# Mutating a minibinder against archaeal SepF

The target is the archaeal cell division protein SepF.

Target sequence: MQKESEKTIYLKAYPIKSYEEVKKVKDDVQAGNIVIIRFTPLVKKSLDELSKSVEELYKFVMSTGGDIARLGEDRIVITPPGIRIYREGGLKY

Starting binder sequence: NSVAFFAFNLIFIIDIILAKKEADEMKDLIKQLINIIDKALKDKGKFTEEEAKDIKEIAKLLKKIAKIDDVDEIKKKLKKVREKLKEILRKALQ

All structures and binding outcomes here are computed predictions, not measurements.

## Step 1: Phe12Tyr

Phe12Tyr is predicted to weaken binding greatly, so the starting sequence remains the working design. In the binder's first helix, Phe12 rests against target Phe39, Leu50, Val54, Arg70 and Ile76. With tyrosine, no reliable bound arrangement emerges. This largely nonpolar pocket probably accommodates an added hydroxyl poorly.

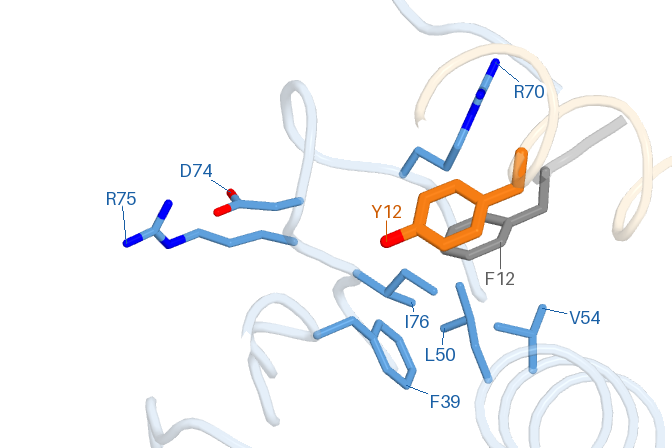
Binder Phe12Tyr, with the old side chain in gray, the new one in orange, and target residues including Phe39, Val54 and Ile76 in blue. Throughout, dashed lines are the polar contacts of just the one model drawn; a bond that most other predictions lack is treated as absent in the text.

## Step 2: Phe6Leu + Ala19Ser

With Phe6Leu + Ala19Ser, predicted binding is stronger, and both first-helix mutations enter the working design. Binder position 6 makes no stable target contact in either form. Binder Ala19 lies against target Glu73, whereas serine only grazes target Arg70. A salt bridge from binder Lys46 to target Glu55 also disappears. These contacts do not explain the gain, and neither mutation can be credited alone.

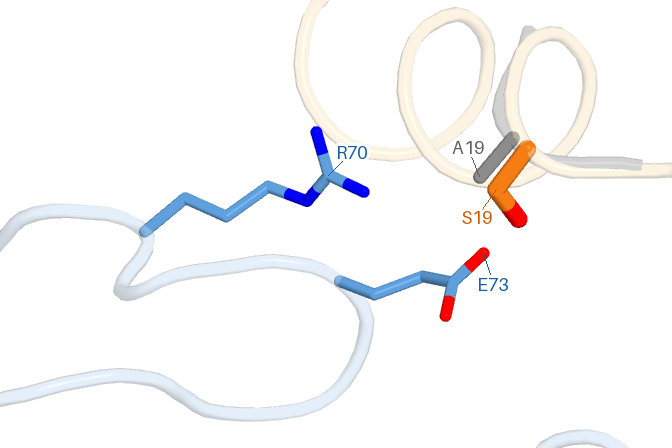
Binder Ala19Ser beside target Arg70 and Glu73.

## Step 3: Leu33Phe

The Leu33Phe variant is expected to be a weaker binder and is set aside. In the binder's second helix, Leu33 has no lasting target contact. Phenylalanine just reaches target Leu47, and binder Asn9 gains contact with target Val54. Neither change accounts for the loss, though the larger ring might disturb the binder's own packing.

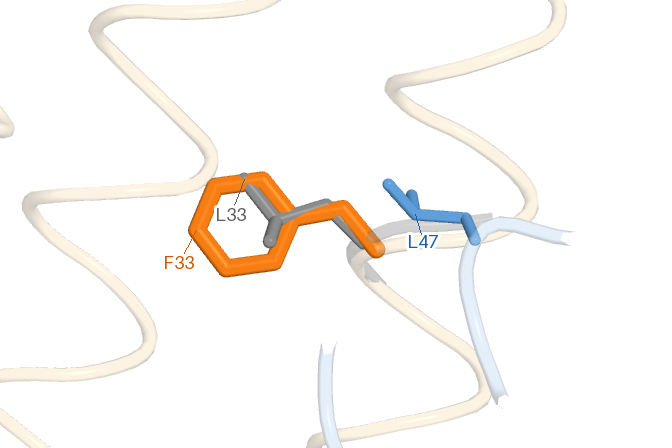
Binder Leu33Phe near target Leu47.

## Step 4: Phe5Arg

Phe5Arg is predicted to strengthen binding and is kept. On the binder's first helix, Phe5 touches target Glu55, Tyr58, Lys59 and Met62; arginine retains only the first two. Binder Asn9 gains contact with target Glu55 but loses its hydrogen bond to the backbone of target Ser51. A long, positive side chain may suit the neighboring glutamate better than an aromatic ring does.

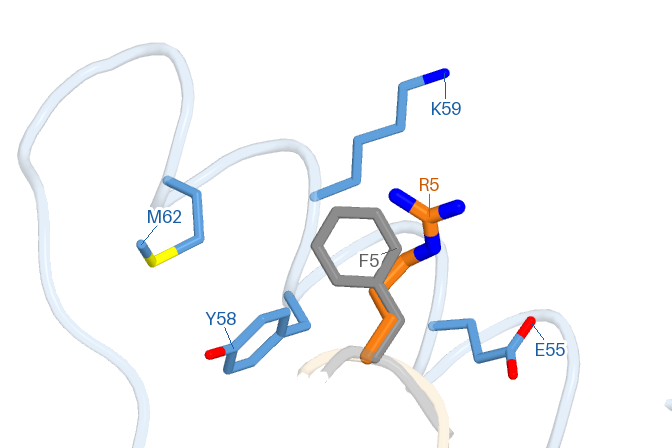
Binder Phe5Arg with target Glu55, Tyr58, Lys59 and Met62.

## Step 5: Arg5Lys + Leu33Tyr

Predicted binding is much weaker with Arg5Lys + Leu33Tyr, and neither is retained. Beforehand, binder Arg5 meets target Glu55 and Tyr58, while binder Leu33 brushes target Leu47. Afterward, the binder cannot be placed with confidence. Lysine preserves the charge but lacks arginine's broad hydrogen-bonding group, and tyrosine adds bulk where phenylalanine already fares poorly. Either could be responsible.

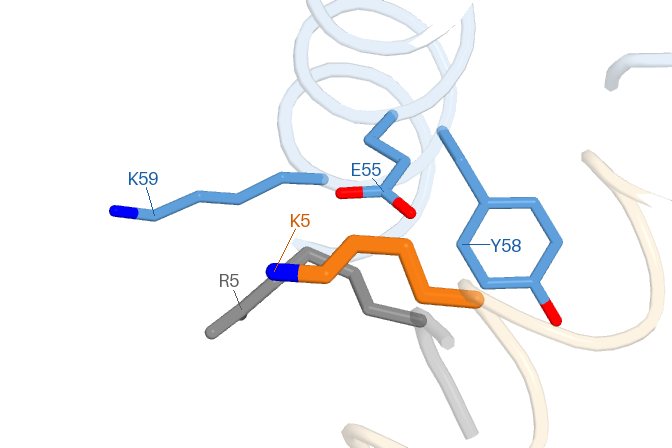
Binder Arg5Lys with target Glu55, Tyr58 and Lys59.

## Step 6: Leu89Tyr

Leu89Tyr is expected to give a stronger binder and joins the working design. From the binder's fourth helix, Leu89 scarcely reaches target Tyr58. Tyrosine forms a hydrogen bond to that residue and packs against both it and target Tyr93. Binder Asn9 also picks up target Val54. The ring's extra reach and its hydroxyl plausibly turn a marginal contact into a useful one.

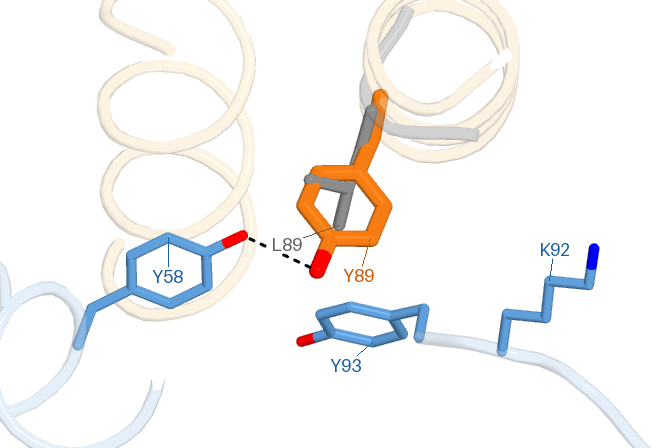
Binder Leu89Tyr among target Tyr58, Lys92 and Tyr93.

## Step 7: Arg5Thr + Ile36Thr

Together, Arg5Thr + Ile36Thr are predicted to weaken binding, so both are discarded. Binder Thr5 preserves arginine's contacts with target Glu55 and Tyr58 and adds target Lys59. In the binder's second helix, Ile36 covers target Leu47 and Ser51, but threonine only skims the serine. Lost nonpolar packing is a plausible cause, although the pair does not isolate it.

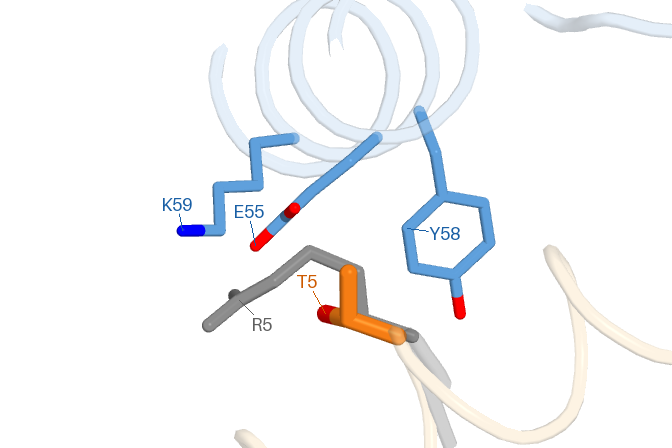
Binder Arg5Thr beside target Glu55, Tyr58 and Lys59.

## Step 8: Leu18Ile

Leu18Ile leaves predicted binding about the same, and the working design keeps leucine. Neither side chain at this first-helix position consistently touches the target, although binder Arg5 gains contact with target Lys59. Little change is reasonable for a conservative exchange outside the interface.

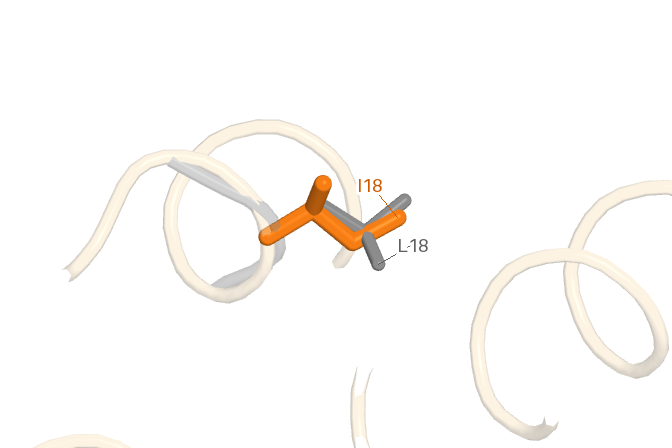
Binder Leu18Ile, with no target residue close enough to be drawn.

## Step 9: Ile13Trp

The Ile13Trp variant is expected to be a much weaker binder and is dropped. Ile13, on the binder's first helix, sits against target Leu47, while tryptophan yields no dependable model of the complex. Both are hydrophobic, so the likely difficulty is fitting the large indole ring into the space.

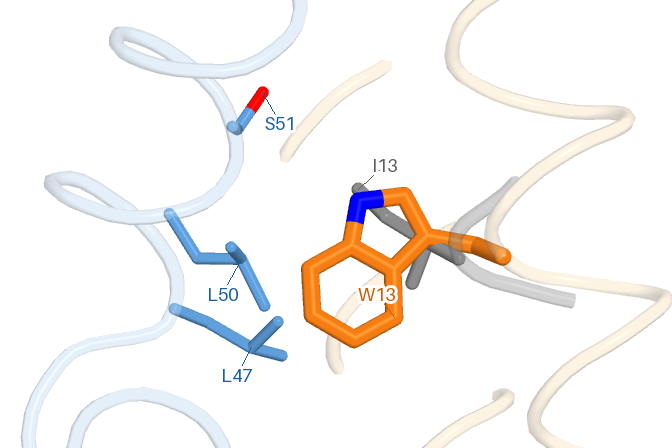
Binder Ile13Trp with target Leu47, Leu50 and Ser51.

## Step 10: Ile36Thr

Ile36Thr alone is predicted to weaken binding greatly, so isoleucine stays. Once more, packing against target Leu47 and Ser51 shrinks to a faint touch on the serine. New contacts elsewhere, including a salt bridge from binder Arg5 to target Glu55, do not compensate. Threonine appears too small or polar for this patch. The milder loss in step 7 suggests that Arg5Thr is not the main liability in that pair.

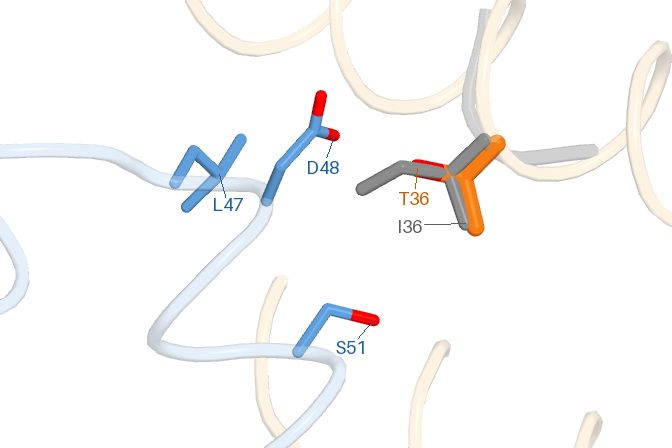
Binder Ile36Thr facing target Leu47, Asp48 and Ser51.

## Step 11: Arg5Phe + Gln32Asn

With Arg5Phe + Gln32Asn, predicted binding is far weaker, and the working design is unchanged. Binder Phe5 touches target Tyr58 and Lys59 but gives up target Glu55. In the binder's second helix, Asn32 maintains glutamine's contact with target Leu47. A new salt bridge from binder Asp15 to target Arg70 does not rescue the pair. The result agrees with the preference for arginine in step 4, but shortening binder residue 32 may contribute.

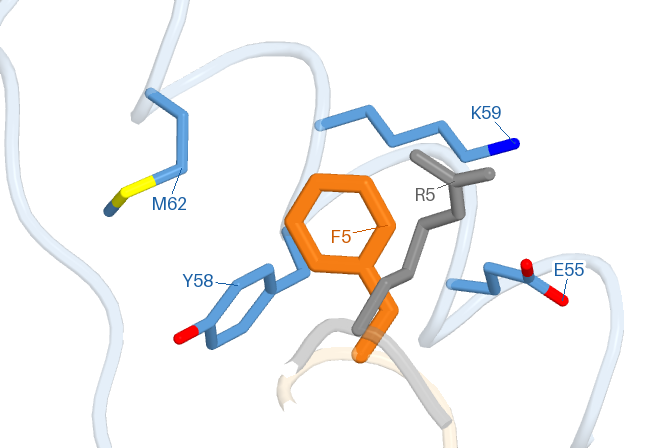
Binder Arg5Phe with target Glu55, Tyr58, Lys59 and Met62.

## Step 12: Phe8Trp + Asp15Asn

Phe8Trp + Asp15Asn is predicted to strengthen binding, and both first-helix mutations are carried forward. Binder Trp8 meets the same target residues as phenylalanine: Val54, Tyr58, Ile68 and Tyr93. Binder Asn15 likewise preserves packing and a backbone hydrogen bond with target Arg70. Elsewhere, binder Arg5 gains a salt bridge to target Glu55, and binder Asn9 regains its hydrogen bond to the backbone of target Ser51. The larger ring may fill its site better, but the two mutations' effects cannot be separated.

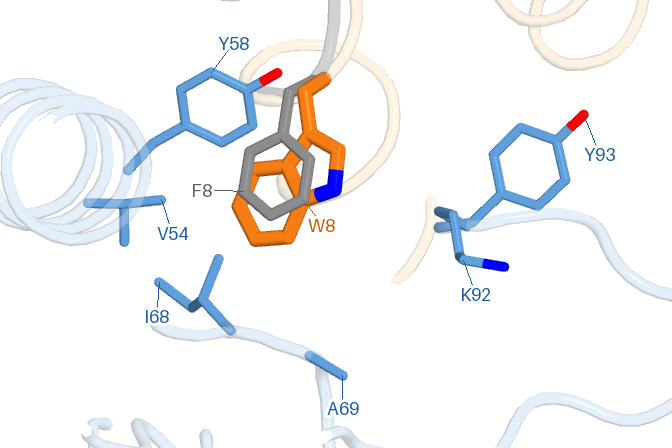
Binder Phe8Trp among target residues including Val54, Tyr58, Ile68 and Tyr93.

## Step 13: Arg5Tyr

Arg5Tyr is expected to make a much weaker binder and is not adopted. Tyrosine lies against target Tyr58, Lys59 and Met62 but forfeits arginine's packing and salt bridge with target Glu55. Binder Trp8 also loses target Tyr93. A neutral ring, even with a hydroxyl, seems a poor substitute for arginine beside the glutamate.

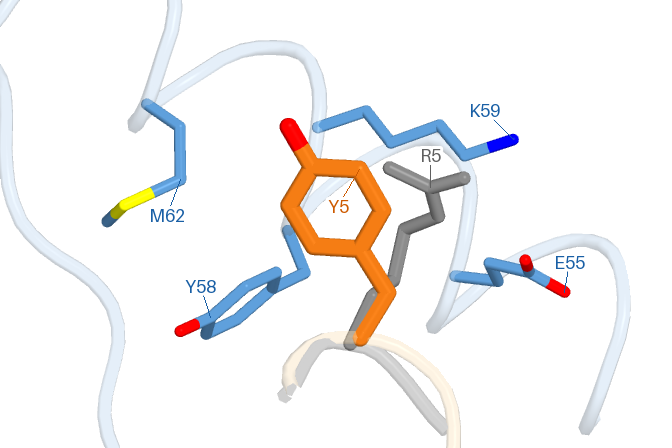
Binder Arg5Tyr alongside target Glu55, Tyr58, Lys59 and Met62.

## Step 14: Ile13Asp

Predicted binding is far weaker after Ile13Asp, which is rejected. Binder Ile13 contacts target Leu47 and Ser51. With aspartate, the binder docks differently, and the new residue forms a salt bridge with target Arg70 and touches target Leu91. Burying a charge at the original site is probably costly. A new salt bridge says little when the whole binding arrangement has shifted.

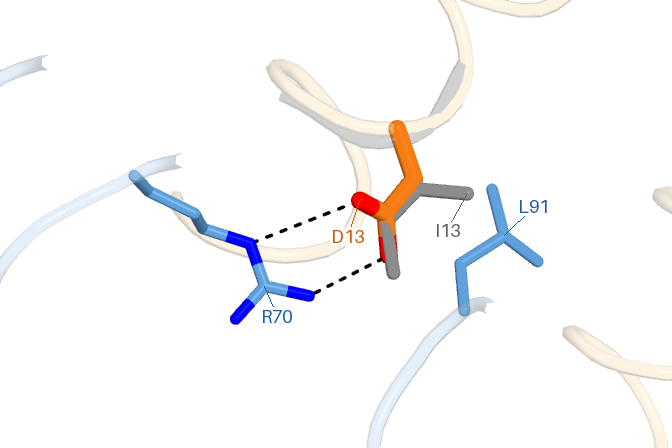
Binder Ile13Asp near target Arg70 and Leu91, with the old binder laid onto the new pose.

## Step 15: Arg5Phe

On its own, Arg5Phe is predicted to weaken binding sharply, so arginine remains. Phenylalanine keeps contact with target Tyr58 and Lys59 but loses the packing and salt bridge with target Glu55. Binder Ile13 also parts from target Ser51. As with tyrosine, failure to engage the glutamate is a likely contributor.

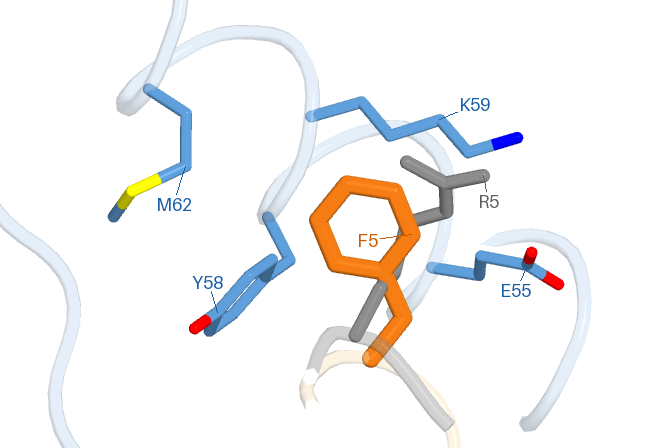
Binder Arg5Phe beside target Glu55, Tyr58, Lys59 and Met62.

## Step 16: Asn9Ala

The Asn9Ala variant is expected to be a stronger binder and becomes the working design. In the binder's first helix, Asn9 hydrogen-bonds to the side chain and backbone of target Ser51; alanine instead rests on target Val54. Binder Trp8 exchanges target Tyr93 for Ala69 and Ile76, and binder Phe12 exchanges target Leu50 for Asp74. The salt bridge from binder Arg5 to target Glu55 is lost. A small side chain may let the helix settle more snugly, outweighing the missing polar bonds.

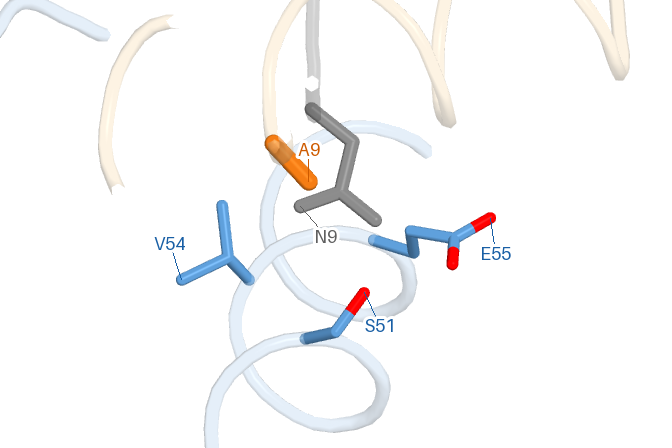
Binder Asn9Ala with target Ser51, Val54 and Glu55.

## Step 17: Lys46Arg

Predicted binding is essentially unchanged by Lys46Arg, so lysine is retained. From a binder loop, Lys46 only grazes target Glu55. Arginine forms a salt bridge with it, as binder Arg5 now does too. The added bridges bring no evident benefit, perhaps because water competes well for these charges.

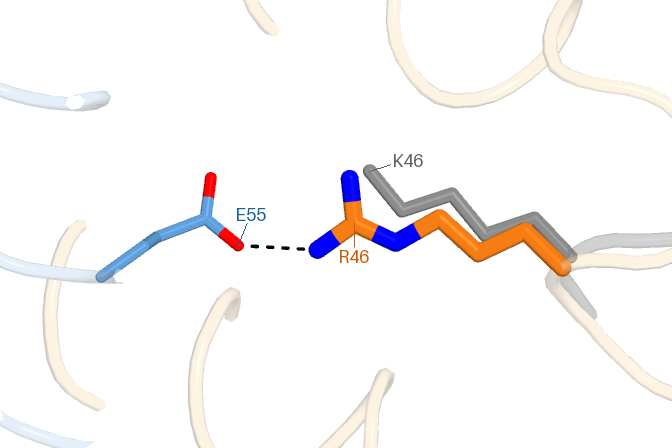
Binder Lys46Arg near target Glu55.

## The final design

The best design overall comes from step 16 and carries Phe5Arg + Phe6Leu + Phe8Trp + Asn9Ala + Asp15Asn + Ala19Ser + Leu89Tyr. Its interface is modeled with confidence, and its predicted binding is much stronger than that of the start.

Final binder sequence: NSVARLAWALIFIINIILSKKEADEMKDLIKQLINIIDKALKDKGKFTEEEAKDIKEIAKLLKKIAKIDDVDEIKKKLKKVREKLKEIYRKALQ

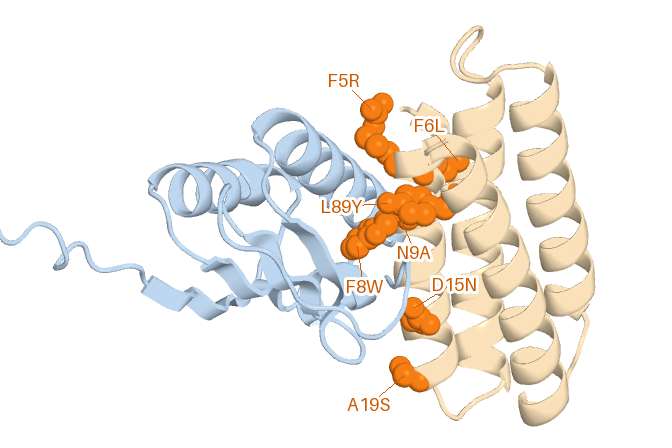
The final complex, with the target in pale blue, the binder in pale orange, and side chains that differ from the start as orange spheres.

## What SepF wants from a binder

The predictions favor a first helix that presents a mostly nonpolar face. Binder Trp8 and Phe12 supply aromatic rings to the surface around target Phe39, Val54, Ile68 and Ile76, although tryptophan is tested only alongside binder Asn15. Between them, binder position 9 does better with a small alanine than with a hydrogen-bonding asparagine. Medium-sized aliphatic side chains, binder Ile13 and Ile36, cover the patch around target Leu47 and Ser51.

Around this core, the predictions favor arginine at binder position 5, beside target Glu55 and Tyr58, even though its salt bridge comes and goes. They also favor tyrosine at binder position 89, where it reaches target Tyr58 and Tyr93.

The binder changes to avoid, according to these predictions, are a hydroxyl on the ring at position 12, great bulk or negative charge at 13, a small polar residue at 36, and aromatic rings at 5 and probably 33. Extra salt bridges alone are an unreliable route to stronger predicted binding.